The target is a protein-tyrosine-phosphatase from Neptunomonas.

Target sequence: MLRRIFEKVLKSEPESKVLVVCMENICRSPMAEGALKRQLELAGVGTRVKVESAGVIVSAPRSLPDVRAVSVSQTWNIDIRKVRSRKISTEDFFDYDYILAADQPVLNKLIAIKPANAHAVLSLFLTFAGNNEHADLPDPYFGTRAGFETIMDLIGGAAPSIVDRIVQEKLTPKG

Starting nanobody, numbered sequentially along its chain: DVQLQASGGGSVQAGGSLRLSCVASQNILTFIYMGWYRQVPGSQRERVALINDKGAAYAGSVEGRFTISRDNAKNSIYLQMNNLKPEDSAVYYCRAVLDDDYWGQGTQVTVSS

This is the structural model for those sequences.
Amino acid sequence: MLRRIFEKVLKSEPESKVLVVCMENICRSPMAEGALKRQLELAGVGTRVKVESAGVIVSAPRSLPDVRAVSVSQTWNIDIRKVRSRKISTEDFFDYDYILAADQPVLNKLIAIKPANAHAVLSLFLTFAGNNEHADLPDPYFGTRAGFETIMDLIGGAAPSIVDRIVQEKLTPKG
Amino acid sequence: DVQLQASGGGSVQAGGSLRLSCVASQNILTFIYMGWYRQVPGSQRERVALINDKGAAYAGSVEGRFTISRDNAKNSIYLQMNNLKPEDSAVYYCRAVLDDDYWGQGTQVTVSS
């Protein structure tokens, strides 16, 4: 009895869901998933908003994140080691309130596959955050660790604004 | 419609070399990236080497032994495989990414000890 009561309280249904999407789901979107989860925890709403990530073109499903993405995220106290790559599904457009694309090529693909009757809001990650200087999170895969650090800076800088917007738009005020 | 034709596989003894080729049906500068993947039956497909206009990236298991390169005039990418090991035996696939991903048919590489 008491254990099941605790489980229900700890597993209350989220009020909103966010999906971050990049090409392969091994670099940018796992890092962004981790950053948003941490920002939600810091804002005290970590159980009220669910965050996941996916890819639009996934060559090897269930892959671990890139080791450089893991390493850089860890320097921000973000652990992405349990993320496994997956392709976005049709059901995601019905399950998620926001689907945030890492870059314009990803957004174009999402627009092309979104069902007409799905209500998910599609946007670029940085545009959703209100970033007017950068539209895209550049793909860091072909560069060095410095490229991953740059991406983490952009993601980390955007995360508070993204969380604030979700809280304002989707969460019931606590009194 | 993007078509990729992979070739150059074969049988070789450990320590030997092979060069894989992949010819695209269109200008390869239009792709976001291209690369080589490999798969052993019953296992997940794994990344071997990728290339774009900024450079190349390699799986740890092949770094220092394999080299990916491009010839834009021939709309081709290549994989030079040196110091081959039995664990490199697999079907190797060429891939290109643009608005979708496109795969070649694959070419068998067999390395005997």

Every structure and every change in binding described here is a computer prediction, not a measurement.

The first candidate puts arginine in place of Ala57, a binder residue in CDR2 that rests against the target's Tyr141. It ranks better and becomes the working design. Arg57 reaches both Tyr141 and Phe142, although binder Val97 loses contact with target Met23. Laying a long side chain along two aromatic rings probably outweighs the cost of approaching the target's positively charged Arg68.

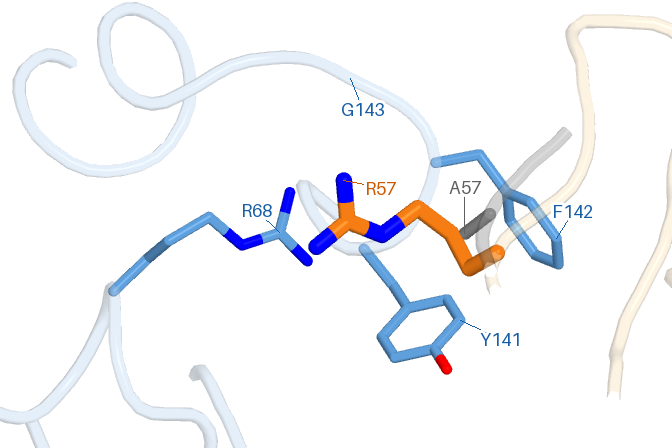
Arginine in place of Ala57, with the old side chain gray, the new one orange, and target Arg68, Tyr141, Phe142 and Gly143 blue. Throughout, dashed lines are the polar contacts of just the one model drawn; only those that persist from model to model count as bonds in the text.

Next comes valine in place of Arg95, a CDR3 residue that forms a salt bridge with target Glu24 and touches Ser59. The candidate comes out far behind in the prediction. No reliable bound arrangement emerges, so the contacts cannot show whether the missing charge or valine's branched, nonpolar shape is responsible.

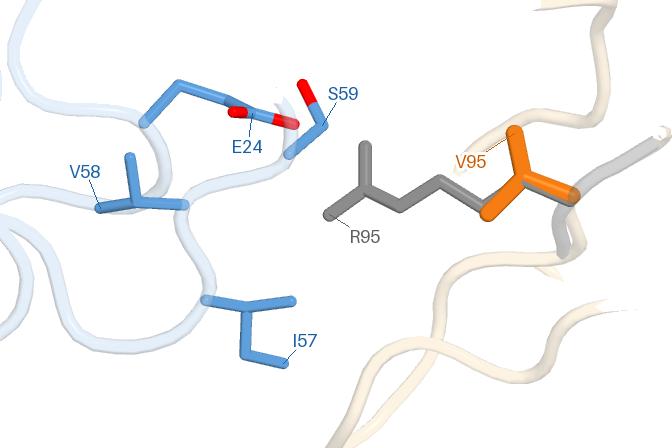
Valine in place of Arg95, overlaid on the earlier pose beside target Glu24, Ile57, Val58 and Ser59.

Arginine in place of Asn52 changes a CDR2 residue lying against target Phe142. This ranks worse, and the nanobody's position on the target becomes uncertain. The space beside the ring may suit a compact amide better than a long, charged side chain.

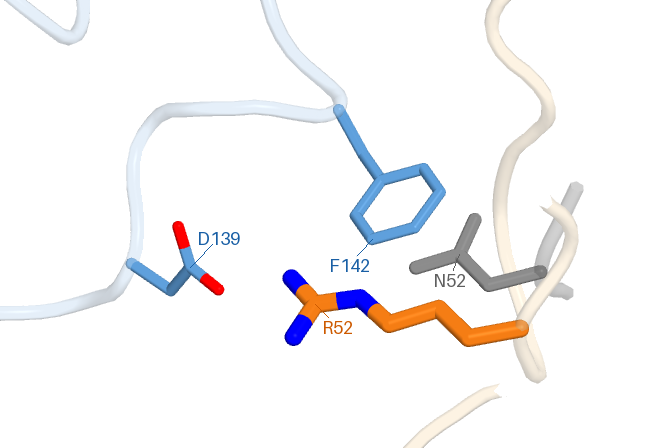
Arginine in place of Asn52, near target Asp139 and Phe142.

Methionine in place of Ile51 alters a CDR2 position that only grazes target Phe142. The modelled interaction gets stronger, and Met51 joins Arg57 in the working design. Methionine also just grazes the ring, but binder Tyr33 gains a contact with target Met23. The benefit may be indirect, with the flexible, unbranched side chain letting its neighbors settle differently.

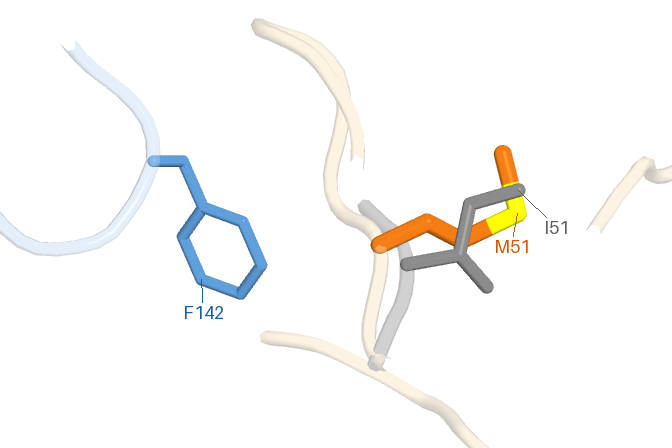
Methionine in place of Ile51, beside target Phe142.

Aspartate in place of the binder's Arg57 reverses the charge of a residue that lies along target Tyr141 and Phe142, close to Arg68. The result is inferior by the score. Asp57 keeps both ring contacts, and both it and binder Arg47 hydrogen-bond to Tyr141. However, binder Tyr33, Gln44 and Arg95 lose their respective interactions with target Met23, Pro61 and Ser59. A locally attractive change seems to be paid for across the interface.

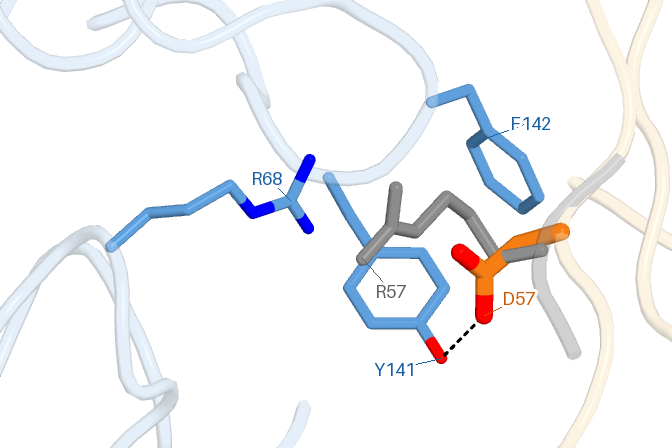
Aspartate in place of Arg57, with target Arg68, Tyr141 and Phe142.

In CDR3, tyrosine goes in place of Asp99, whose backbone hydrogen-bonds to target Lys109. The mutation is predicted to destabilize the complex. Tyr99 instead meets target Asn108, and binder Ile32 and Val97 pick up target Pro105 and Ile57. Meanwhile, target Ser59 loses its hydrogen bond with binder Tyr37 and its packing with Arg95 and Trp103, which probably costs more than the new contacts repay.

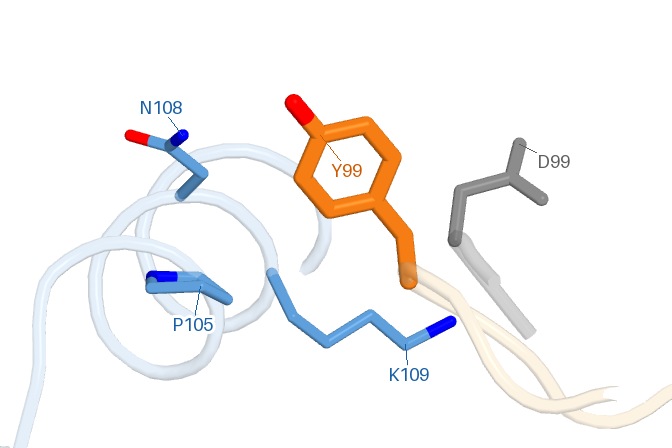
Tyrosine in place of Asp99, near target Pro105, Asn108 and Lys109.

Another candidate has proline in place of the binder's Arg95, the partner of target Glu24 and Ser59. It ranks far worse and yields no dependable model of the complex. Proline restricts the backbone and lacks an amide hydrogen, so it may distort the base of CDR3.

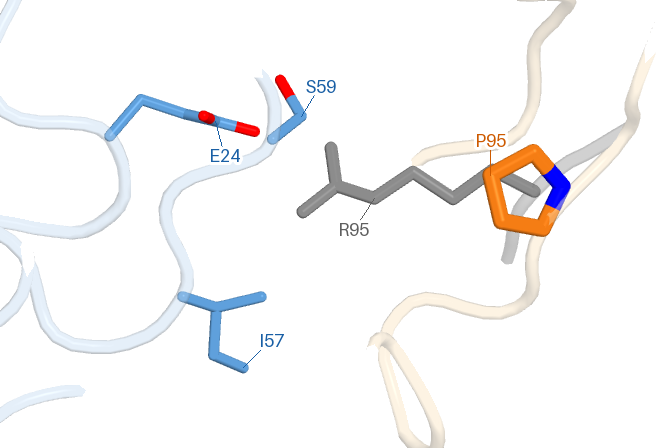
Proline in place of Arg95, overlaid on the earlier pose with target Glu24, Ile57 and Ser59.

Leucine in place of Met51 revisits the binder position at the fringe of target Phe142. It comes out behind, so methionine stays. The contacts are essentially unchanged and do not explain the difference, though both branched residues, leucine and isoleucine, trail the unbranched one.

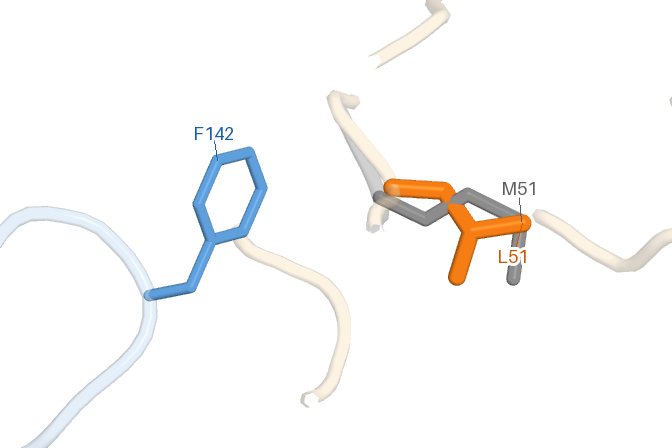
Leucine in place of Met51, beside target Phe142.

Methionine in place of Asp100 swaps a CDR3 residue that is salt-bridged to target Lys109. The modelled interaction gets weaker. Met100 only brushes target Ile57 and Lys109, so the mutation apparently gives up a charge pair for very little packing.

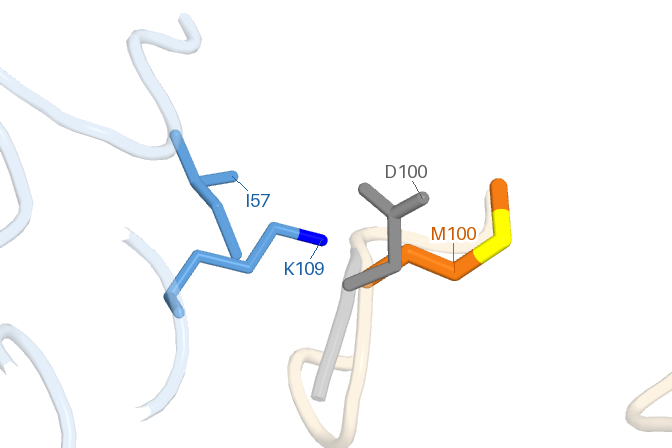
Methionine in place of Asp100, with target Ile57 and Lys109.

In CDR1, phenylalanine goes in place of Tyr33, which hydrogen-bonds to target Glu24 and sits against Met23 and Phe142. This candidate ranks worse. The ring still meets Phe142, but the other interactions disappear. Since the two side chains differ only by a hydroxyl, that group's bond to Glu24 likely helps hold the ring in position.

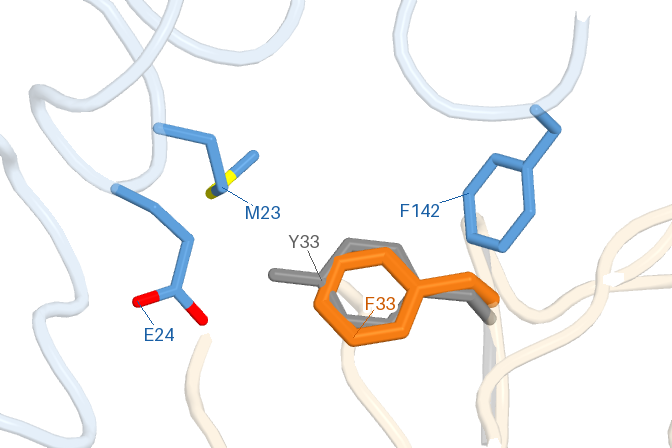
Phenylalanine in place of Tyr33, among target Met23, Glu24 and Phe142.

Glutamate in place of Lys54 reverses a CDR2 charge that has no consistent contact with the target. The prediction is about level, and the working design keeps lysine. Glu54 merely skims target Phe142 and Gly143, suggesting that charge matters little at this edge.

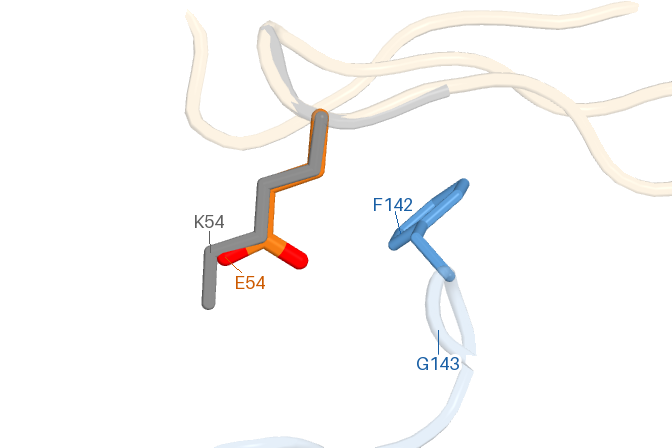
Glutamate in place of Lys54, near target Phe142 and Gly143.

Leucine in place of the binder's Arg57 makes the residue beside target Tyr141, Phe142 and Arg68 nonpolar. By the score it is far inferior, and no convincing binding geometry is found. Hydrophobicity alone appears insufficient beside these rings, where arginine offers both reach and a polar tip that can stay in water.

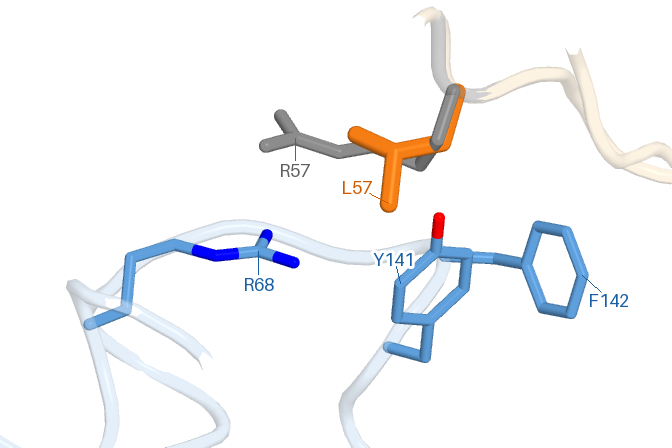
Leucine in place of Arg57, overlaid on the earlier pose with target Arg68, Tyr141 and Phe142.

Tryptophan in place of the binder's Arg95 brings a large ring to the position contacting target Glu24 and Ser59. It comes out behind. Trp95 keeps the Ser59 contact without the salt bridge. Binder Tyr33 moves its hydrogen bond from target Glu24 to Asp139, binder Gln44 releases the backbone of target Pro61, and binder Val97 gains target Ile57. The bulk seems to be accommodated by shifting other contacts.

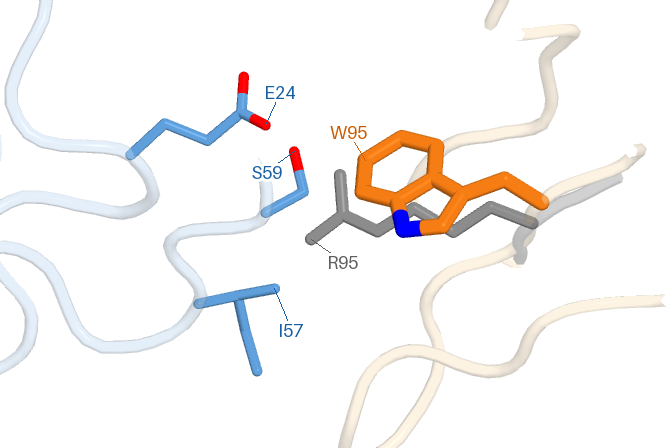
Tryptophan in place of Arg95, with target Glu24, Ile57 and Ser59.

Tryptophan then goes in place of the binder's Arg57, which lies against target Tyr141 and Phe142 near Arg68. This is predicted to destabilize the complex greatly, and the nanobody cannot be placed reliably. Aromatic rings can stack, but a rigid indole may not fit where flexible arginine does.

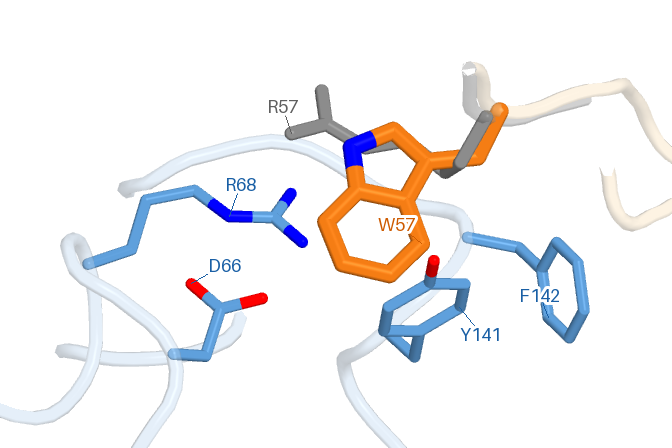
Tryptophan in place of Arg57, overlaid on the earlier pose with target Asp66, Arg68, Tyr141 and Phe142.

Proline in place of Arg57 shortens the same binder side chain along target Tyr141 and Phe142. The modelled interaction gets much weaker, with no trustworthy structure to inspect. Proline probably cannot span both rings, and it may also strain the CDR2 backbone.

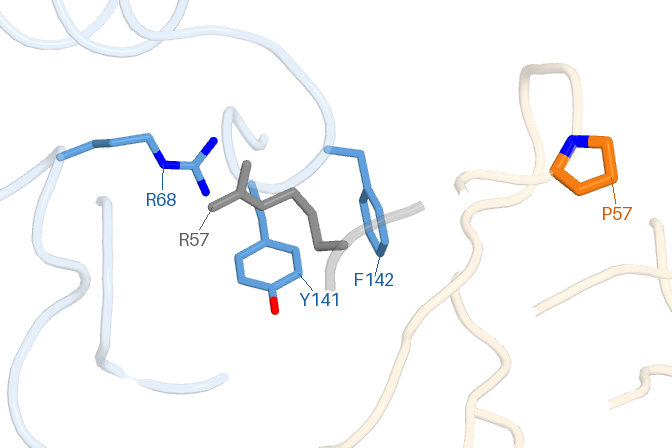
Proline in place of Arg57, overlaid on the earlier pose with target Arg68, Tyr141 and Phe142.

Leucine in place of the binder's Asn52 exchanges the amide touching target Phe142 for a hydrocarbon of similar size. It ranks far worse, and the bound arrangement is unresolved. Taken with the arginine result, this suggests that the position needs to be both compact and polar.

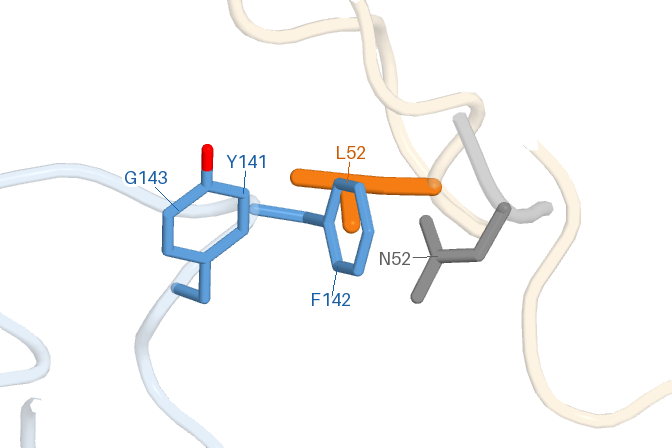
Leucine in place of Asn52, overlaid on the earlier pose with target Tyr141, Phe142 and Gly143.

Serine in place of the binder's Arg95 puts a small polar residue where arginine pairs with target Glu24 and touches Ser59. The candidate comes out far ahead in the prediction and becomes the working design. Ser95 itself makes no lasting target contact. Instead, binder Tyr37 gains target Ala60, binder Arg45 hydrogen-bonds to the Ser59 backbone, and binder Val97 meets target Ile57. Lost are the hydrogen bonds from binder Tyr37 and Gln44 to Ser59 and Pro61, and binder Asp100's salt bridge with Lys109.

Arginine's salt bridge is therefore dispensable in the model. Serine may make room for the surfaces to settle together while keeping the site polar, a combination that valine, proline and tryptophan do not offer.

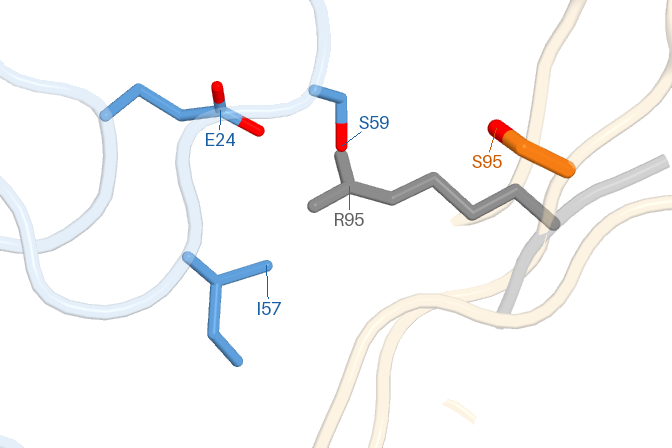
Serine in place of Arg95, with target Glu24, Ile57 and Ser59.

Serine in place of the binder's Tyr33 keeps a hydroxyl on the residue that hydrogen-bonds to target Glu24 and leans on Phe142. It ranks far worse, leaving no credible model of the complex. Serine is probably too short to reach either partner, and together with the phenylalanine result this suggests that both ring and hydroxyl matter.

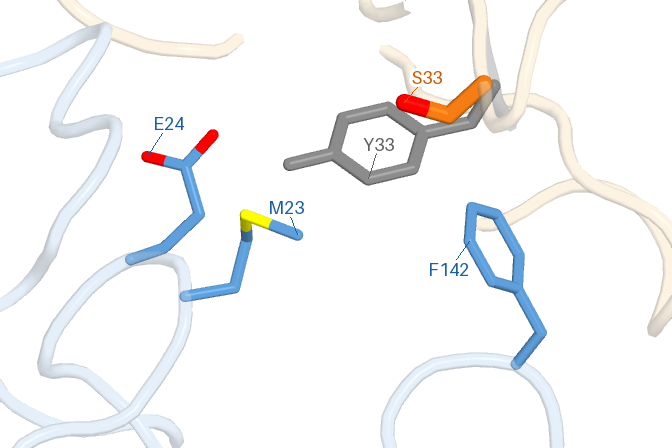
Serine in place of Tyr33, overlaid on the earlier pose with target Met23, Glu24 and Phe142.

The best design overall carries Met51, Arg57 and Ser95. It ranks far better than the starting nanobody, and its interface is predicted with confidence.

Its sequence: DVQLQASGGGSVQAGGSLRLSCVASQNILTFIYMGWYRQVPGSQRERVALMNDKGARYAGSVEGRFTISRDNAKNSIYLQMNNLKPEDSAVYYCSAVLDDDYWGQGTQVTVSS

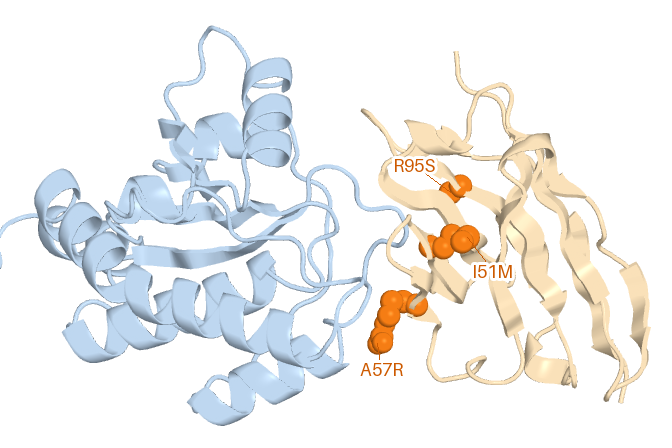
The whole final complex, with the target pale blue, the binder pale orange, and Met51, Arg57 and Ser95 as orange spheres.

The predictions favor a binder that covers the target's Tyr141 and Phe142 with CDR2, using Leu50, a compact polar Asn52 and a long, flexible Arg57, even with target Arg68 nearby. Methionine is preferred at binder position 51, apparently for indirect reasons. Position 33 calls for tyrosine, whose ring meets Phe142 while its hydroxyl bonds to target Glu24. In the best design, Glu24 also forms a salt bridge with binder Arg47.

The target loop from Ile57 to Arg62 is held by the binder's framework residues Tyr37, Gln44, Arg45 and Trp103, together with Val97 and Asp101 of CDR3. Small, polar serine at binder position 95 appears to help this surface fit. Aspartates are favored over the replacements tried at 99 and 100, although only Asp99 retains its bond to target Lys109.

The predictions argue against nonpolar replacements at 95, against aspartate, leucine, tryptophan or proline at 57, against arginine or leucine at 52, and against stripping Tyr33 of either its ring or its hydroxyl.